Binder design against an antibiotic biosynthesis monooxygenase from Sphingomonadales

Target: MSGAVFIYRWRVAAEHEAAFLDRWREATRDLGTRGGLGSLIGKNAEGDLVAIALWPDAQSREAAFATGGKAEPWPPSERLVTEQLDPLCDMWNLEAWKDLHR

Starting binder: SRRVRAVLQAMLELFAEEGLLTDEVREVLEAARREPSEETLDRAGEVLRREIGSGDAKVLQTIEFARFLQRLWEEAGDDPLMRKLVRVLAALQ

Computed backbone of the complex, before any changes:
């Protein structure tokens, strides 16, 4: 099974959430130009922000991050989790999922 | 600039305290502190992203560090070296 999945979780005060999402969108857009395969961010039951990012492999992600350094600093926030998942099974229907947002 | 050097000194001390100050990291941070420039900050950024990148330094993932960088960014105004230094450090968040 190929690919790598990264899970991130942040704690962000409500007053900083909009700015955080703006910055996250900018970072995600930039990573997409450097090999990222897309990402989704949502809020869990505790109110923390959780993102799921897809990459061809962990190495391509490291390379994309190594060429960073142009982005503004993140708003006040704490990153609680960074976790890599190596896919065992992949049964997503991403075309149908994306069609919900057309 | 005096402010850029002061921030670099503070980062040297923080990294030493947190066990992040390898020989290579020390070398590039000290070089940038002695002669702050686009070139020395770019070199430091490259080494820092290689040696500390991937976000394993918990002290750099705290709300306190985020607030510190945001304040430096706001206070930098049009100072290009301070803005570059903040971007170098933000890449480690």
């Amino acid at each position: 099974m190929s690919g790598a999945v990264f899970i991130y979780r942040w704690r962000v005060a409500a007053e900083h959430e909009a700015a955080f999402l703006d910055r996250w969108r900018e970072a995600t857009r930039d990573l997409g130009t450097r090999g990222g395969l897309g990402s989704l961010i949502g809020k869990n039951a505790e109110g923390d922000l959780v993102a799921i990012a897809l990459w061809p492999d962990a190495q391509s992600r490291e390379a994309a991050f190594a060429t960073g350094g142009k982005a503004e600093p993140w708003p006040p926030s704490e990153r609680l989790v960074t976790e890599q998942l190596d896919p065992l099974c992949d049964m997503w229907n991403l075309e149908a999922w994306k069609d919900l947002h057309r | 600039s005096r402010r850029v050097r002061a921030v670099l000194q503070a980062m040297l001390e923080l990294f030493a305290e947190e066990g992040l100050l390898t020989d290579e990291v020390r070398e590039v941070l000290e070089a940038a502190r002695r002669e702050p420039s686009e070139e020395t900050l770019d070199r430091a950024g490259e080494v820092l992203r290689r040696e500390i990148g991937s976000g394993d330094a918990k002290v750099l993932q705290t709300i306190e560090f985020a607030r510190f960088l945001q304040r430096l960014w706001e206070e930098a105004g049009d100072d290009p070296l301070m803005r570059k230094l903040v971007r170098v450090l933000a890449a480690l968040q």

All structures and outcomes here are model predictions, untested by experiment.

Problem: Round 1 makes the binder replacements Q61E, I63E and A66R. Are they worth it?

Solution: Probably not; binding is predicted to fall sharply. In the parent sequence (the best design so far), loop residue Q61 pairs backbones with target R79, while I63 and A66 in helix 4 rest against target P76. The variant cannot be placed reliably, so its contacts are unknown. Charged groups may suit that nonpolar proline ring poorly.

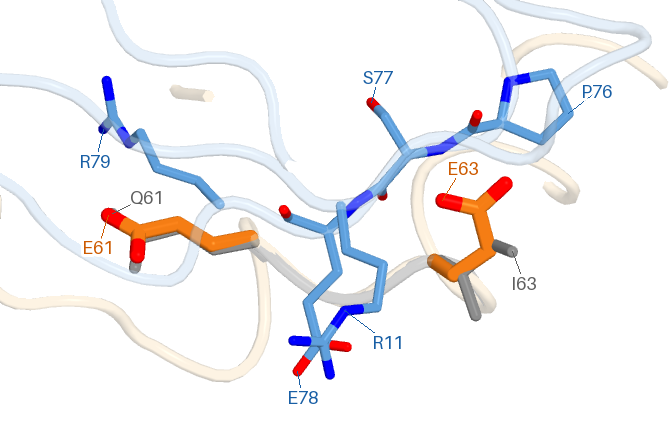
Q61E and I63E on the parent's pose near target P76 and R79, with old side chains gray, new ones orange and target residues blue. Here and below, any dashes link polar atoms that lie close in one sampled model; the text counts only contacts that most of the models share.

Problem: What happens to binding with G55S, A66Y and R67K?

Solution: It likely drops steeply. Loop residue G55 has no steady contact, but A66 and its helix neighbor R67 both touch target P76. No dependable binding mode emerges, perhaps because tyrosine needs far more room than alanine.

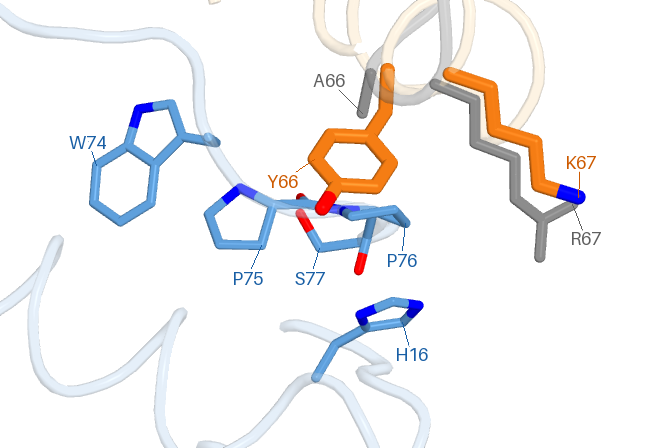
A66Y and R67K on the parent's pose near target P75 and P76.

Problem: Would the R49V, I63V, Q93Y variant be a stronger or weaker candidate?

Solution: Much weaker, it seems. R49 in helix 3 hydrogen bonds to the backbone of target A66, and terminal Q93 to that of target W74. Valine's side chain cannot hydrogen bond, tyrosine has a different reach, and V63 offers target P76 less surface. Any could contribute, as the variant's placement is uncertain.

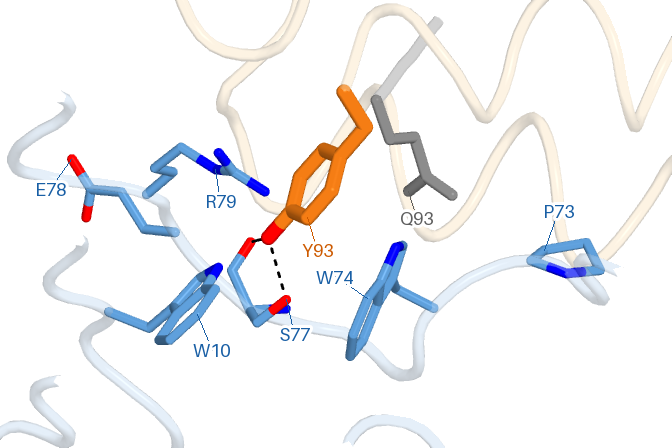
Q93Y near target W74 and R79.

Problem: Are Q61M, A66L and R67E worth making?

Solution: Probably not; a large loss of binding is predicted, and the complex is poorly defined. Methionine could preserve the backbone pairing with target R79, so suspicion falls more on the added bulk and reversed charge beside target P76.

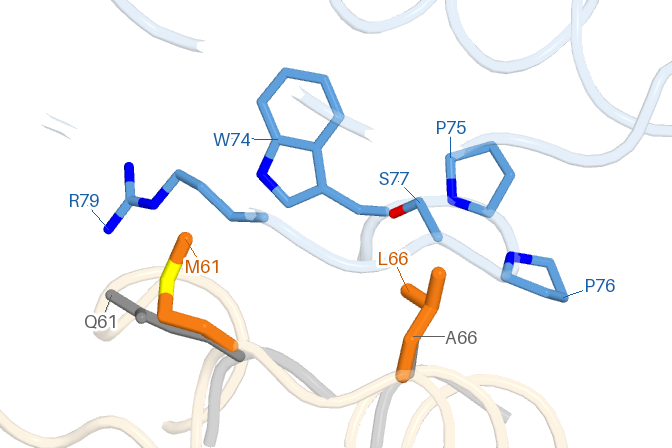
Q61M and A66L on the parent's pose near target P76 and R79.

Problem: How does binding respond to G55P, I63E and A66Q?

Solution: It likely falls a long way, with no trustworthy fit. Proline stiffens a binder loop, glutamate replaces a hydrophobic contact with target P76 and S77, and glutamine enlarges position 66. Larger side chains of varied chemistry have now fared badly there, suggesting limited space, though none is tested alone.

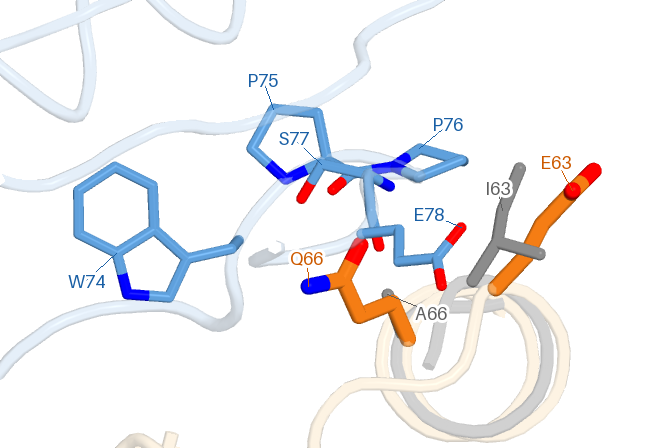
I63E and A66Q on the parent's pose near target P76 and S77.

Problem: Do I63P, Q70R and W73A make a stronger or weaker candidate?

Solution: Far weaker, the model suggests, and it finds no clear placement. All three lie in helix 4. Proline lacks the backbone NH that I63 may use to bond with target S77, arginine adds charge beside target P76, and alanine removes the ring covering target E72 and P73.

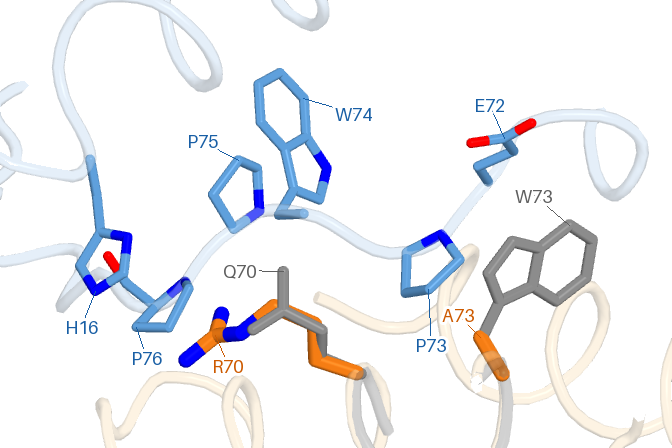
Q70R and W73A on the parent's pose near target P73 and P76.

Problem: Is it worth trying R49Y, R67E and Q93F?

Solution: Probably not; binding is predicted to fall. The replacements remove the arginine and amide that bond to the backbones of target A66 and W74, and reverse a charge beside target P76. Losing those bonds may matter, but the new arrangement is unresolved.

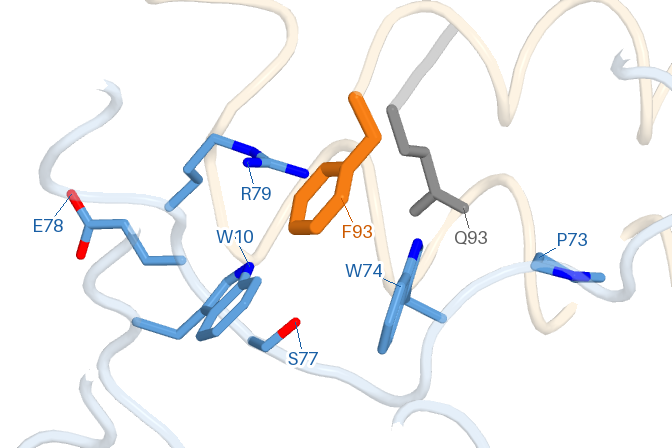
Q93F near target W74 and R79.

Problem: What happens to binding with G55W, W73R and A91Q?

Solution: It likely goes down sharply. G55 has no steady partner, W73 lies against target E72 and P73, and A91 in helix 5 only grazes target G69. Tryptophan might strain the loop or glutamine crowd the interface, but without a reliable structure the cause stays open.

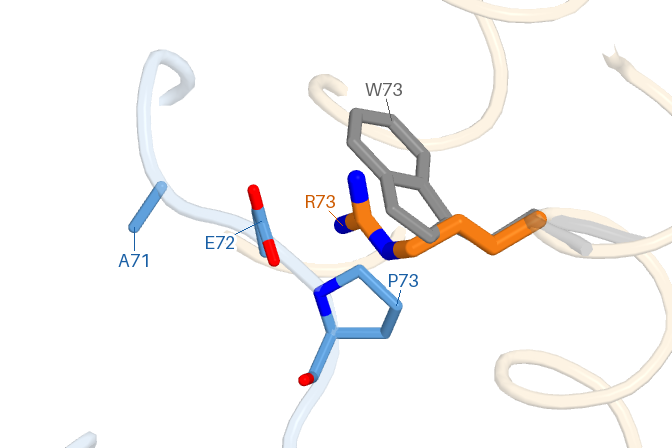
W73R on the parent's pose near target E72 and P73.

Problem: Would A10E, Q61N and A66S give a stronger or weaker candidate?

Solution: Much stronger, it seems, and this becomes the parent sequence. S66 keeps alanine's contact with target P76 and adds hydrogen bonds to the backbones of target P75 and S77. A small hydroxyl plausibly suits this tight spot, though it is not tested alone. N61 retains the pairing with target R79, and position 10 in helix 1 still has no steady contact.

Elsewhere, binder Q70 gains a bond to the backbone of target W74 and binder S54 meets target F65, while binder I63 and R87 lose their bonds to target S77 and K70.

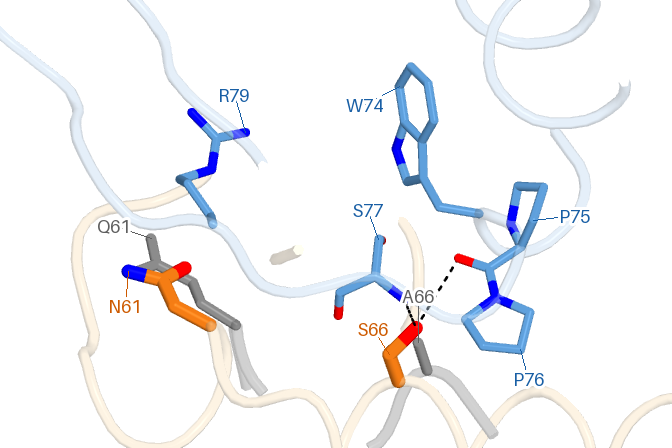
A66S and Q61N near target P75, P76, S77 and R79.

Problem: Are N61Q, I63E and W73A worthwhile?

Solution: Probably not; weaker binding is predicted. Q61 keeps the pairing with target R79, and E63 still touches target P76 while regaining the backbone bond to target S77. However, A73 leaves target E72 and scarcely reaches target P73, and binder R49 and S66 lose bonds to target G68 and P75. These losses may outweigh the gains.

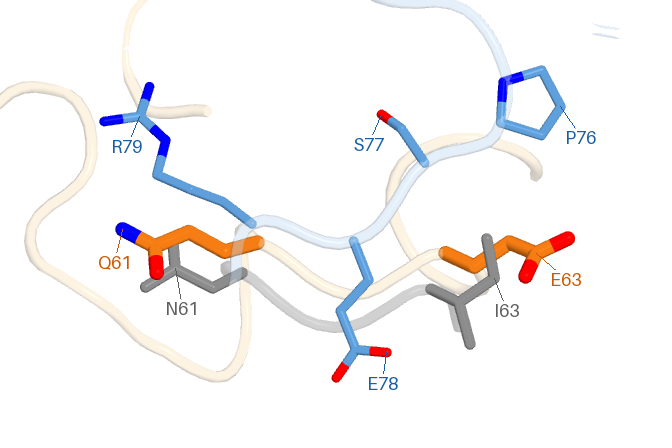
I63E and N61Q near target P76, S77 and R79.

Problem: What do I63V, S66A and L69V do to binding?

Solution: It likely goes down. A66 still touches target P76, but without a hydroxyl it loses the bonds to target P75 and S77, which supports a role for serine. V63 trades target P76 for E78 and bonds to the target S77 backbone, while V69 in helix 4 sits closer against target P73. Binder Q70 also lets go of target W74 and P76.

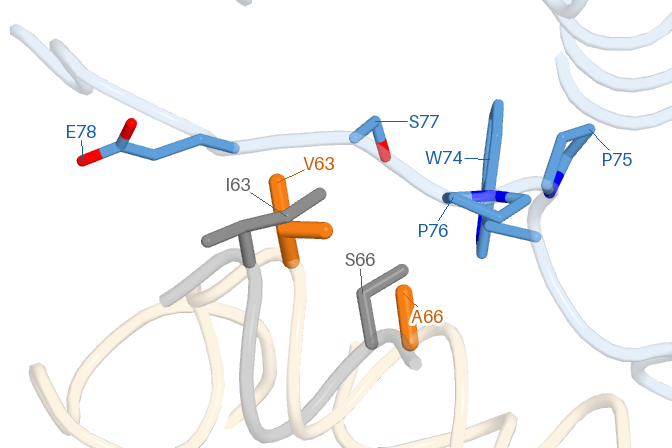
S66A and I63V near target P75, P76 and S77.

Problem: Is the I63V, V86P, Q93A variant a stronger or weaker candidate?

Solution: Far weaker, it appears, with no convincing complex. V86 touches target P73 from helix 5, which proline could distort. Alanine removes the side-chain bond from Q93 to target W74, and valine shortens the contact facing target P76.

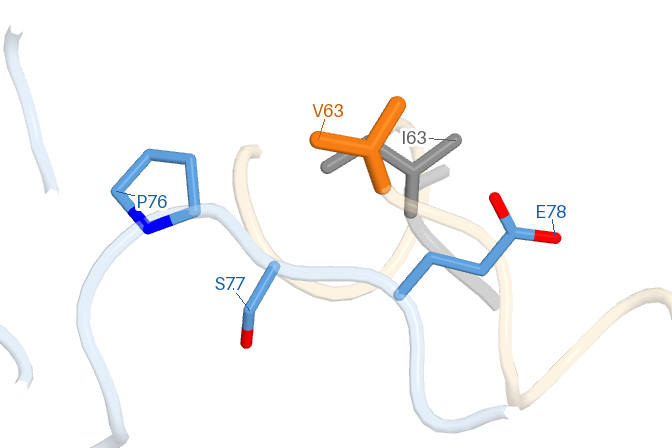
I63V near target P76 and S77.

Problem: Are I63L, W73R and R87W worth making?

Solution: Probably, yes. A gain in binding is predicted, and this becomes the parent sequence. R73 keeps tryptophan's contact with target P73 and forms a salt bridge with target E72, as binder R83 in helix 5 now does too. L63 still meets target P76 and S77, and W87, also in helix 5, still meets target K70 and A71. Binder Q93 loses its backbone bond to target R79.

Charge pairing plausibly helps, as may removing a positive charge beside target K70. W73R also appears in round 8, so its company evidently matters.

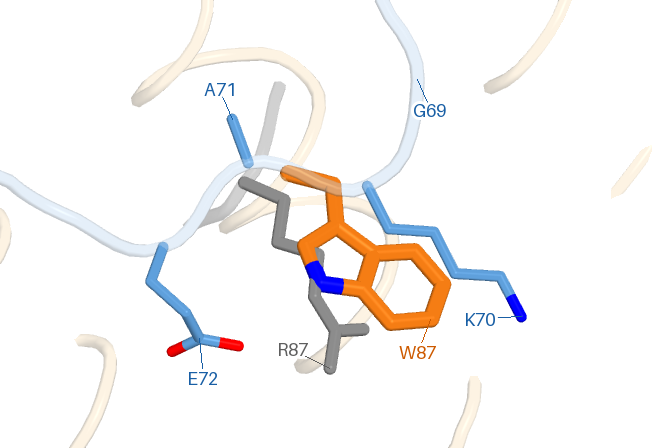
R87W near target K70 and A71.

Problem: What happens to binding with N61Q, R73W and W87R?

Solution: It likely falls. Q61 and R87 keep the same partners, and W73 still touches target E72 and P73, but the salt bridges to target E72 vanish. Binder S54 loses a bond to target R79 as binder Q93 regains one. The result fits a benefit from charge pairing without isolating it.

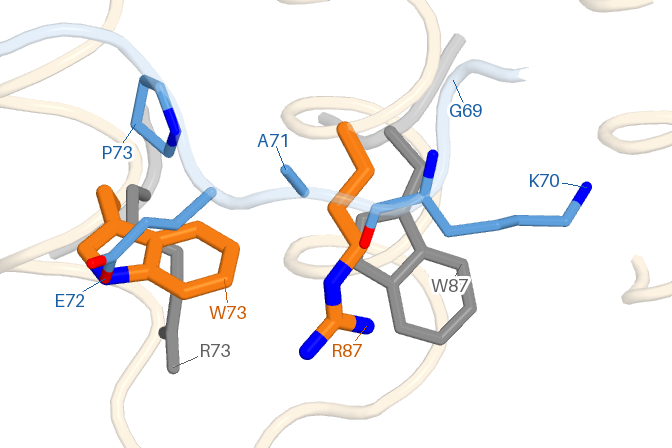
W87R and R73W near target K70, E72 and P73.

Problem: Would R49K, W87E and A90M yield a stronger or weaker candidate?

Solution: Much weaker, it seems, and the variant cannot be positioned with certainty. Lysine may not reproduce arginine's bonds to the backbones of target A66 and G68. Glutamate removes the ring against target K70 and A71, and methionine may crowd helix 5 where A90 meets target A71 and P73.

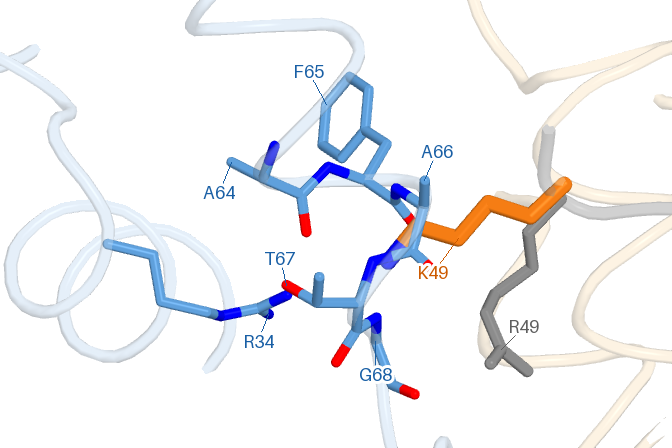
R49K on the parent's pose near target A66 and G68.

Problem: Is it worth trying S66L, R83H and W87F?

Solution: Probably not; binding is predicted to drop greatly, with no settled placement. Leucine swaps the hydroxyl for bulk beside target P76. Histidine, shorter and mostly neutral, is a poor salt-bridge partner for target E72, and phenylalanine offers target K70 and A71 a smaller ring.

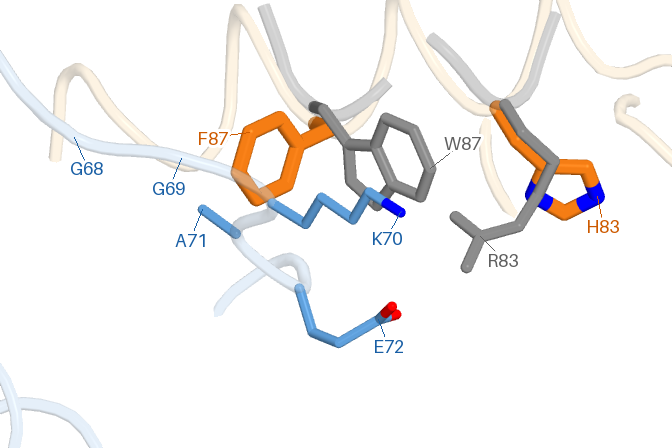
W87F and R83H on the parent's pose near target K70 and E72.

The best design comes from round 13 and carries A10E, Q61N, I63L, A66S, W73R and R87W. It is predicted to bind far better than the starting binder, with a confidently modelled interface.

Final binder: SRRVRAVLQEMLELFAEEGLLTDEVREVLEAARREPSEETLDRAGEVLRREIGSGDAKVLNTLEFSRFLQRLREEAGDDPLMRKLVWVLAALQ

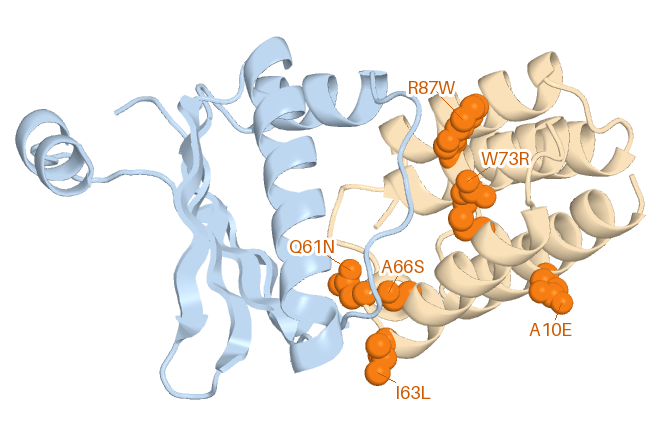
The final complex, with the target pale blue, the binder pale orange and changed side chains as orange spheres.

The predictions favor a binder that follows the target loop from G68 to S77, covering its prolines and hydrogen bonding to its backbone. Binder position 66 favors a small serine beside target P76, with leucine at 63 and L69, V86 and a small A90 around target P73. Binder R49, Q70 and Q93 supply further bonds to the target backbone, and N61 pairs with target R79. Arginines at binder 73 and 83 complement target E72, while tryptophan at 87 covers target K70 and A71.

The predictions discourage bulk at binder 66, prolines in the contacting helices, glutamate at 63 or 67, alanine at 73, and replacing R49 or Q93. Because every round combines replacements, each preference remains an inference.